The binder covers a largely helical surface of a bacterial DUF1330 domain-containing protein, where two stretches of the chain present prolines and leucines among polar and charged side chains. It is a 92-residue minibinder that meets this surface with its second and third helices. All structures and binding effects described here are computational predictions, not measurements.

Target sequence: MAAYLLGQVNIKDPTLWQQYVKAVGESLTPYKAKVLLRGQWHKQLVGSSQFEQSVVIEFGSGEQLESWFHSPTYQSLVPLRDKAAEVHISSYSN

Starting binder sequence: SFLVEAFKKFLEEMRELLREAFKNGKLSEEELWALMYGLLKIYAKLAAKMPEEERKEIDRAHSKVIIELMKAIDEHEEKEKKKEKKNGGNNQ

Each candidate is made from, and compared with, the best design so far, called the template. Mutated residues always belong to the binder, and the partners they touch belong to the target.

The first candidate carries W33E and Y43A in helix 2, where Trp33 rests against target Gln19 and Leu80, and Tyr43 against Thr73. The modelled interaction gets much weaker, and no reliable pose emerges. Trading two aromatic rings for a charge and a methyl group probably removes useful packing.

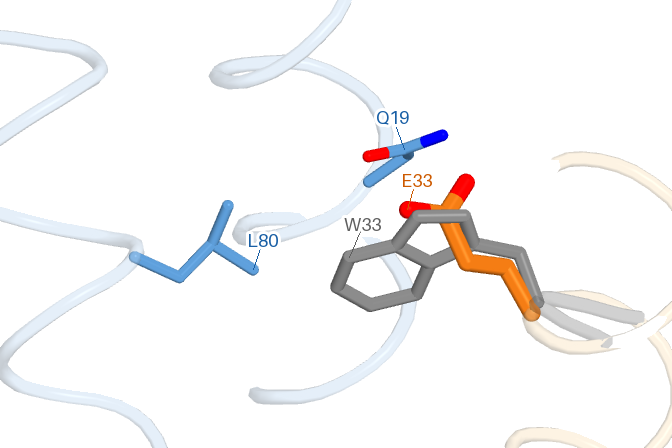
W33E near target Gln19 and Leu80, overlaid on the template's pose, with the old side chain gray, the new one orange and target residues blue. Each close-up shows one of several predicted models, with close polar atoms joined by dashes; the text counts only contacts that most of the models share.

Next come A47D, R55H and S63A. Ala47 touches target Pro30, while in helix 3 Arg55 hydrogen-bonds to Tyr31 and Ser63 touches Pro72. The set is predicted to be very harmful, leaving the binder's placement uncertain. A carboxylate against the nonpolar proline ring is one plausible cause.

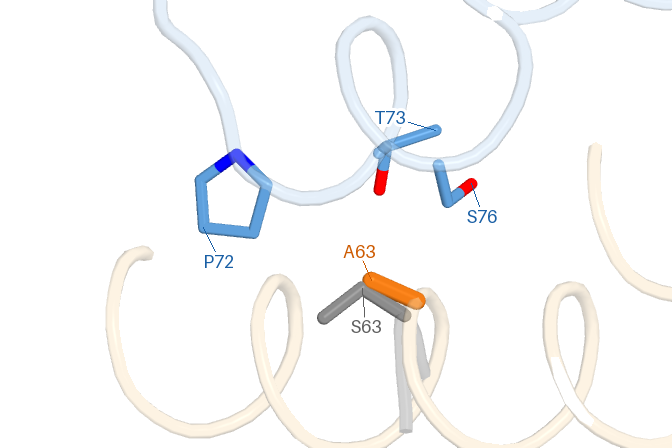
S63A with target Pro72, Thr73 and Ser76.

K41E, S63D and I67L alter residues lying against target Glu26, Pro72 and Ser76, respectively. This candidate is expected to be a far weaker binder and has no dependable pose. Reversing the charge beside Glu26 may introduce repulsion.

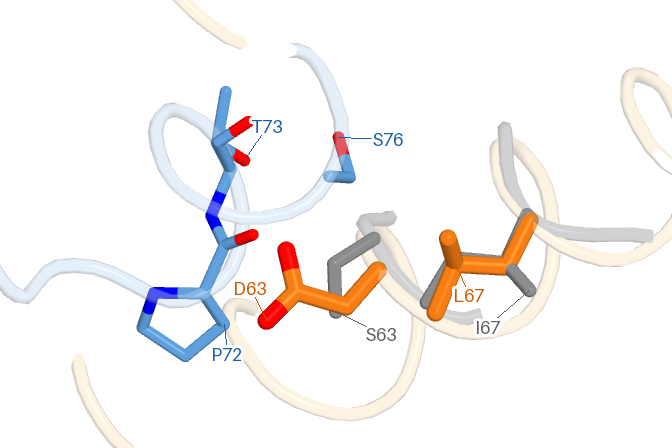
S63D and I67L on the template's pose, with target Pro72, Thr73 and Ser76.

L40R replaces a leucine packed against target Ala23 and Glu26. It comes with A48V, at a residue grazing Thr29 and Pro30, and S63H, beside Pro72. The modelled interaction weakens sharply, and the binder cannot be placed with confidence. All three side chains grow, so crowding is possible, as is a cost for burying arginine.

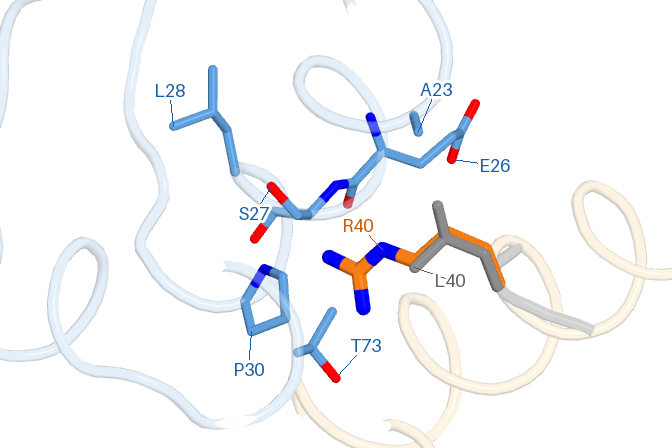
L40R on the template's pose, near target Ala23, Glu26, Ser27 and Thr73.

Y43N, A44E and D59R change Tyr43 on target Thr73, Ala44 on Pro30, and Asp59, which touches Pro72 and hydrogen-bonds to Thr73, including its backbone. The prediction is that they are very harmful, with no trustworthy pose. Glutamate may suit the proline poorly, and arginine may not replace the aspartate's bonds.

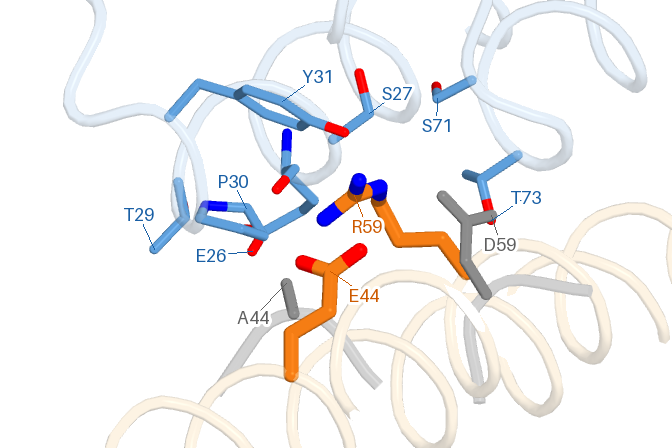
D59R and A44E on the template's pose, near target Glu26, Pro30, Tyr31 and Thr73.

K26E, at a binder loop residue with no steady target contact, is paired with W33Y, at the tryptophan on target Gln19 and Leu80. The modelled interaction gets stronger, and this candidate becomes the template. Tyr33 keeps both partners and adds Leu16, while binder Tyr37 gains Ala23 and Ala44 leaves Pro30. The smaller ring may fit better, although the loop mutation could also contribute.

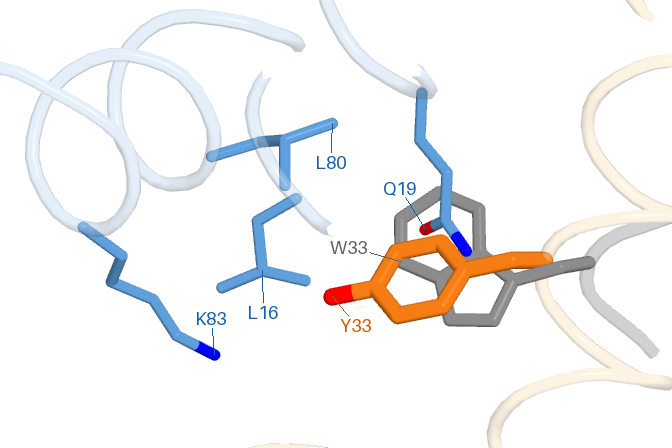
W33Y with target Leu16, Gln19, Leu80 and Lys83.

D59S and R60H act on the aspartate bonded to target Thr73 and an arginine that only brushes Pro72. A much weaker binder is expected. Ser59 retains the aspartate's contacts and His60 remains marginal, though binder Arg55 loses its hydrogen bond to Tyr31. These modest differences do not readily explain the size of the loss.

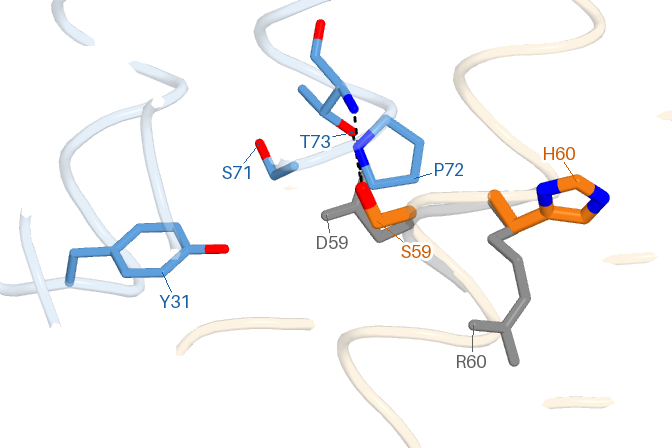
D59S and R60H with target Tyr31, Ser71, Pro72 and Thr73.

Another candidate combines Y37M, R55V, S63D and I66V. Tyr37 lies across target Lys22, Ala23 and Glu26, hydrogen-bonding to the glutamate, and the other three touch Tyr31, Pro72 and Ser76, respectively. The combination is predicted to be harmful. The pose shifts: Met37 keeps only Ala23, Val55 moves to Pro30, Val66 moves to Pro72, and Asp63 bonds to Thr73. Binder Tyr33 loses all three partners, which may outweigh the new contacts.

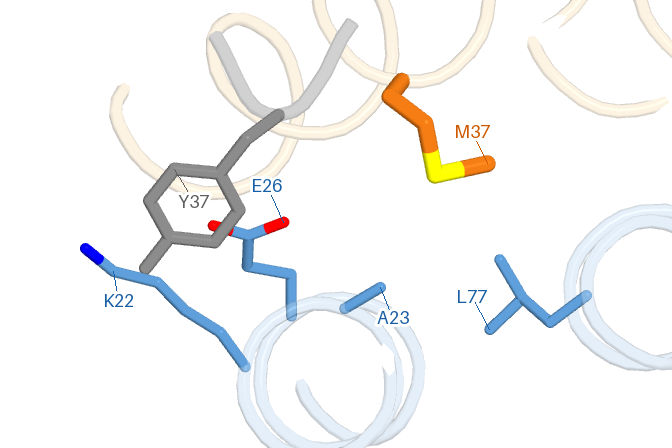
Y37M with target Lys22, Ala23, Glu26 and Leu77.

K41S, A48V and I66F affect residues on target Glu26, at the edge of Thr29 and Pro30, and on Ser76. The modelled interaction becomes far weaker. Yet Ser41 still touches Glu26, Val48 packs against Thr29 and Pro30, and Phe66 adds Leu77. The contacts offer no clear explanation, though losing a positive charge near Glu26 may matter.

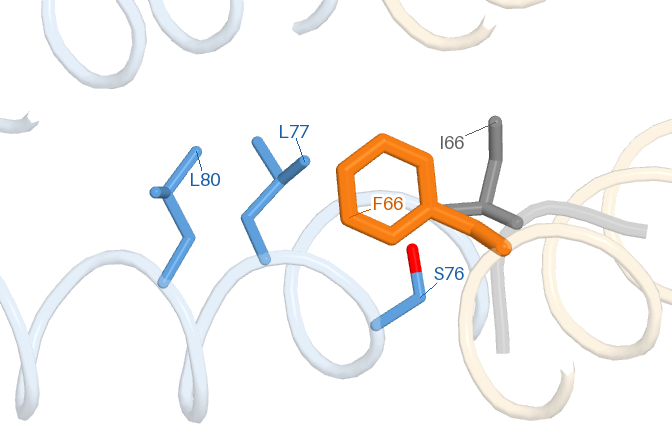
I66F with target Ser76, Leu77 and Leu80.

Y37E, A44E, A48K and E77Y involve the tyrosine spanning target Lys22, Ala23 and Glu26, an alanine now on Glu26, the alanine bordering Pro30, and a glutamate salt-bridged to Lys83. They are predicted to be very harmful. The binder adopts a different pose, with Glu37 merely grazing Gln18, Tyr77 on Gly25, and Glu44 and Lys48 lacking steady partners. Two new acids near target Glu26 plausibly disfavor the original arrangement.

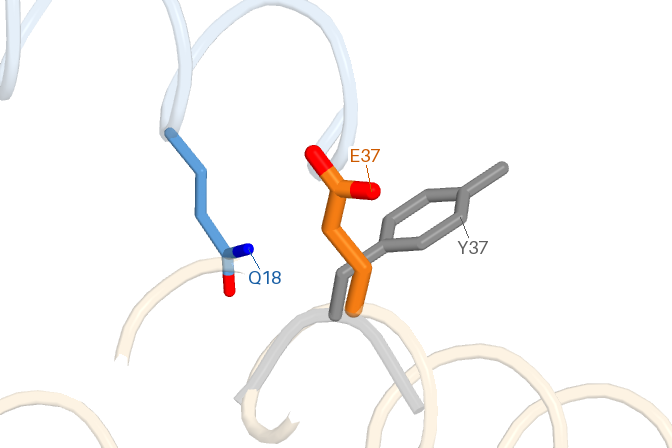
Y37E with target Gln18, the template overlaid on the candidate's pose.

Y37L and L40F change two residues that share target Ala23 and Glu26, while R55Y and R60Y replace the arginines on Tyr31 and near Pro72. The set is predicted to be harmless but no improvement, so the template stays. Leu37 loses Glu26, Phe40 adds Thr73 and Leu77, Tyr55 exchanges Tyr31 for Pro30, and Tyr60 remains peripheral. Extra nonpolar packing may offset the lost hydrogen bonds.

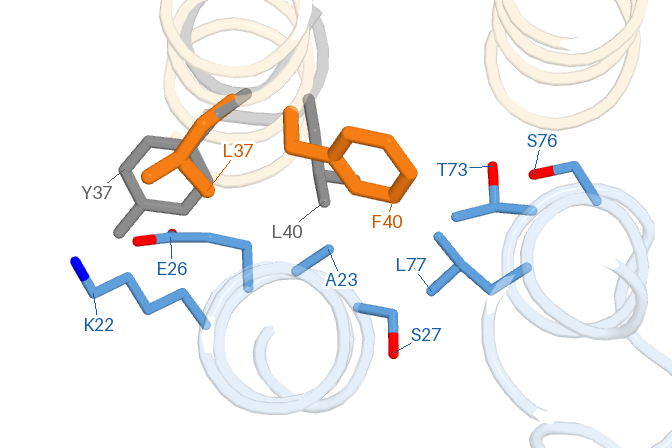
L40F and Y37L with target Lys22, Ala23, Glu26, Thr73 and Leu77.

L35A, at a residue with no steady target contact, accompanies I66N, on target Ser76, and D74F, at an aspartate salt-bridged to Lys83. This candidate is expected to be a stronger binder, and all three mutations are carried forward. Asn66 hydrogen-bonds to Ser76, and Phe74 packs against Pro79, Leu80 and Lys83. An amide matched to a hydroxyl and a ring matched to nonpolar carbons could each help.

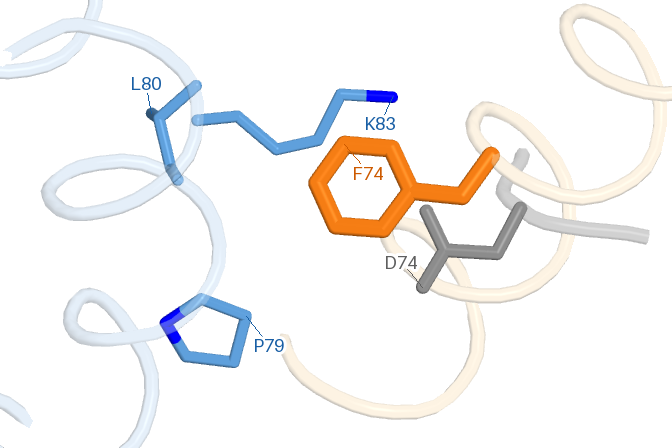
D74F with target Pro79, Leu80 and Lys83.

A47W and R55L modify the alanine against target Pro30 and the arginine bonded to Tyr31. The modelled interaction is greatly weakened, and no convincing pose is found. Tryptophan may be too large for the alanine's space, and leucine cannot reproduce the hydrogen bond.

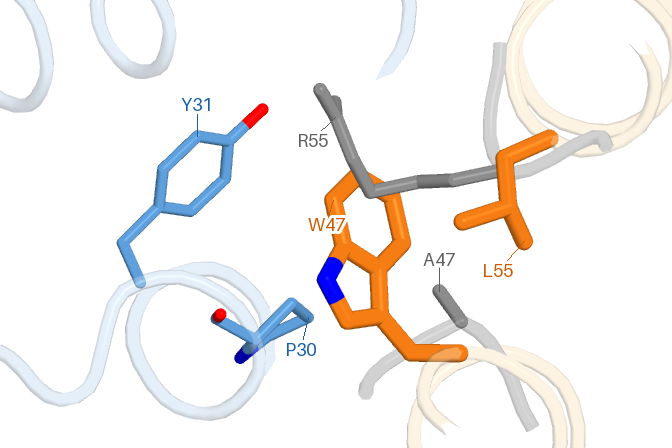
A47W and R55L with target Pro30 and Tyr31.

Y37R, A48W, R60V and S63H alter the tyrosine on target Lys22 and Glu26, the alanine near Thr29 and Pro30, and two residues touching Pro72. The predicted effect is very harmful. Arg37 bonds to Gln19, Trp48 reaches Lys32, His63 bonds to the Pro72 backbone, and Val60 has little contact. Arg37 also sits close to the positive Lys22, and binder Arg55 loses Tyr31, either of which may outweigh the gains.

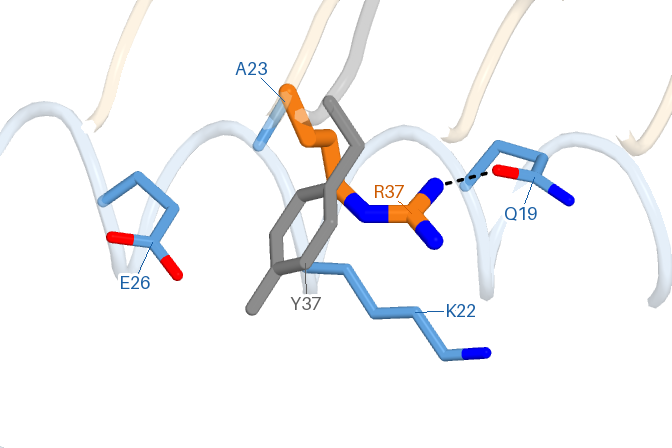
Y37R with target Gln19, Lys22, Ala23 and Glu26.

In Y37W, L40H, R55K and N66Y, three of the original residues hydrogen-bond to target Glu26, Tyr31 and Ser76, while Leu40 touches Ala23, Glu26 and Ser27. A far weaker binder is expected, with no settled pose. Added bulk and a polar ring at position 40 may disrupt the fit.

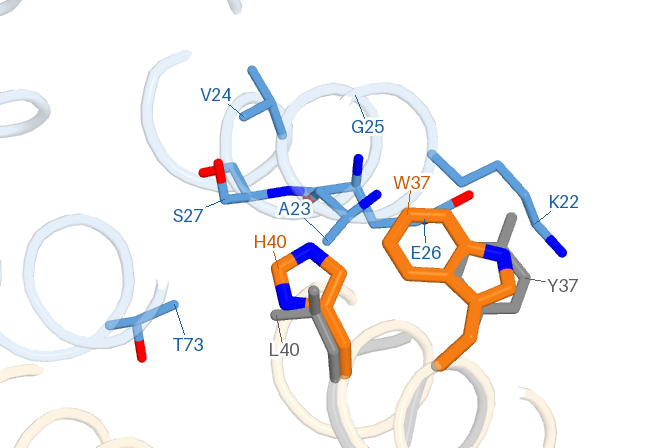
Y37W and L40H on the template's pose, near target Lys22, Ala23, Glu26 and Ser27.

A48I and D59G change the alanine skirting target Thr29 and Pro30 and the aspartate on Pro72 and Thr73. The modelled interaction gets much weaker. Ile48 touches Thr29, but Gly59 hardly reaches the target. Although binder Ser63 gains a bond to the Pro72 backbone, both position 59 and binder His62 lose their hydrogen bonds to Thr73, a likely source of the damage.

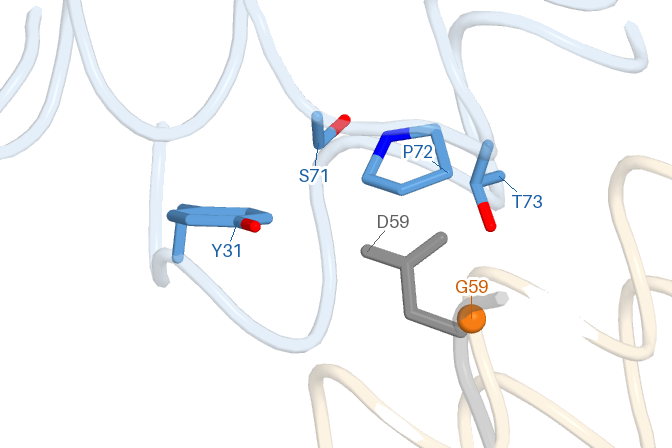
D59G with target Tyr31, Ser71, Pro72 and Thr73.

Helix 3 then receives E53K, R55F, S63G and I67A. Glu53 has no steady partner, and the others touch target Tyr31, Pro72 and Ser76, respectively. Together they are predicted to be helpful, giving a new template. Phe55 packs against both Pro30 and Tyr31, Gly63 makes only glancing contacts, and Ala67 keeps Ser76. Binder His62 and Asn66 gain packing on Thr73 and Ser76, suggesting that smaller neighbors let the helix settle closer.

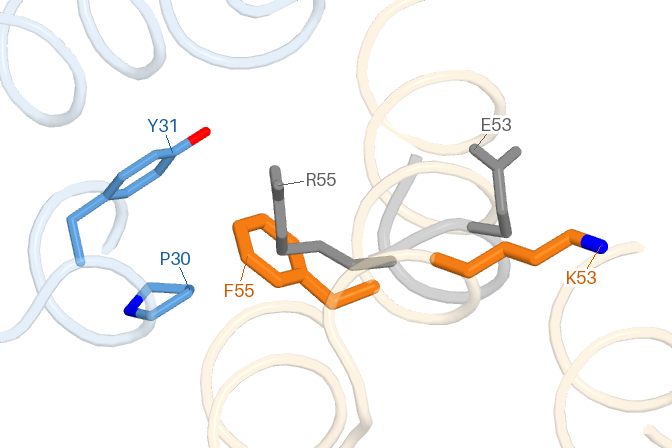
R55F and E53K with target Pro30 and Tyr31.

Y37P, L40H, A47N and N66I affect the tyrosine and leucine over target Ala23 and Glu26, the alanine on Pro30, and the asparagine bonded to Ser76. The candidate is expected to be a much weaker binder. His40 and Asn47 keep their partners, but Pro37 has no steady contact, Ile66 cannot hydrogen-bond to Ser76, and binder His62 loses its bond to Thr73. Proline may also distort helix 2.

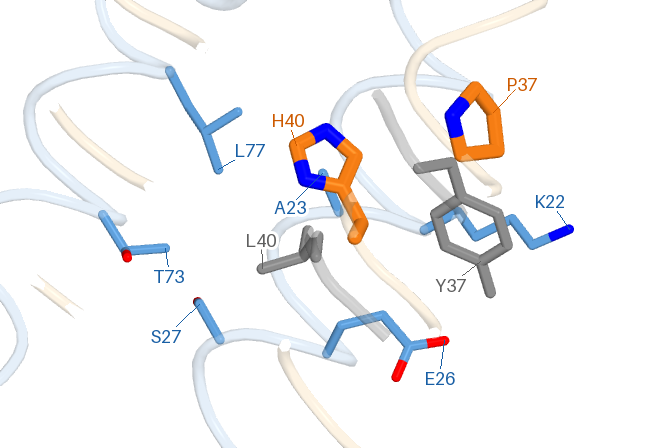
L40H and Y37P with target Lys22, Ala23, Glu26 and Thr73.

Y43S and D59Y replace the tyrosine packed on target Thr73 and the aspartate bonded to it. The modelled interaction is essentially unchanged, and the template is retained. Ser43 has no steady contact, but Tyr59 packs against Ser27, Pro30, Tyr31 and Thr73, bonding to the Ser27 backbone and, through its own backbone, to Thr73. The new ring may compensate for the one removed.

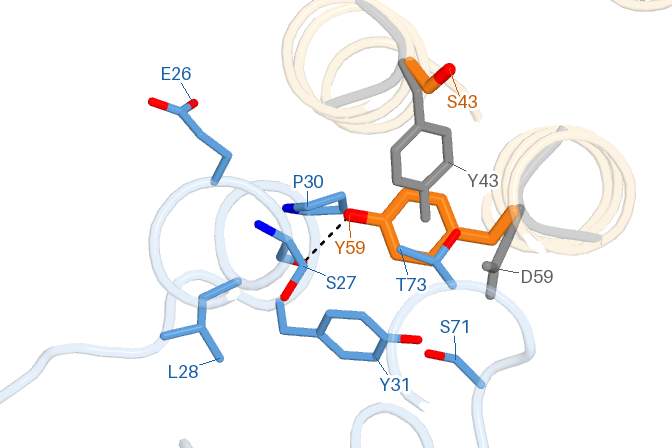
D59Y and Y43S with target Ser27, Pro30, Tyr31 and Thr73.

The best design overall carries K26E, W33Y, L35A, E53K, R55F, S63G, I66N, I67A and D74F. It is expected to be a far stronger binder than the starting design, and its interface is predicted with confidence.

Final binder sequence: SFLVEAFKKFLEEMRELLREAFKNGELSEEELYAAMYGLLKIYAKLAAKMPEKEFKEIDRAHGKVNAELMKAIFEHEEKEKKKEKKNGGNNQ

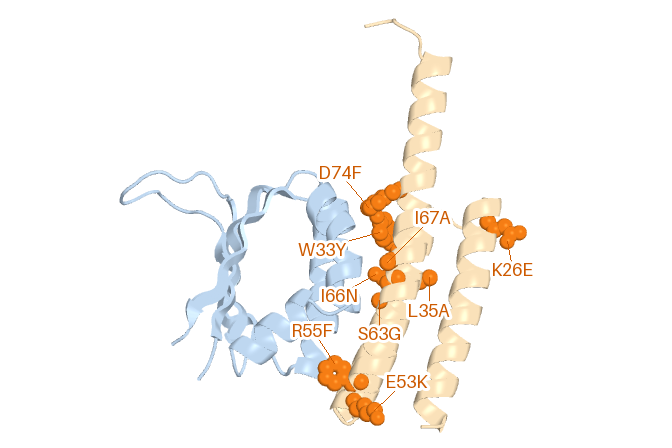
The final complex, with the target pale blue, the binder pale orange and side chains that differ from the start as orange spheres.

Because mutations come in groups, the preferences at single positions are inferences. The predictions favor aromatic binder residues on the target's nonpolar patches: Tyr33 on Leu16 and Leu80, Phe55 on Pro30 and Tyr31, and Phe74 on Pro79 and Leu80. They also favor Tyr37 across Lys22, Ala23 and Glu26 and a hydrophobic residue at 40, with leucine at 37 and phenylalanine at 40 tolerated together. The target's hydroxyls appear to want hydrogen-bond partners, supplied by binder Asp59 and His62 for Thr73 and Asn66 for Ser76, though tyrosine can serve at 59 alongside Ser43. Small residues are favored at 44, 47, 48, 63 and 67. The predictions argue against acids near target Glu26 or Pro30, a positive charge beside Lys22, polar residues at binder position 40, and proline within helix 2.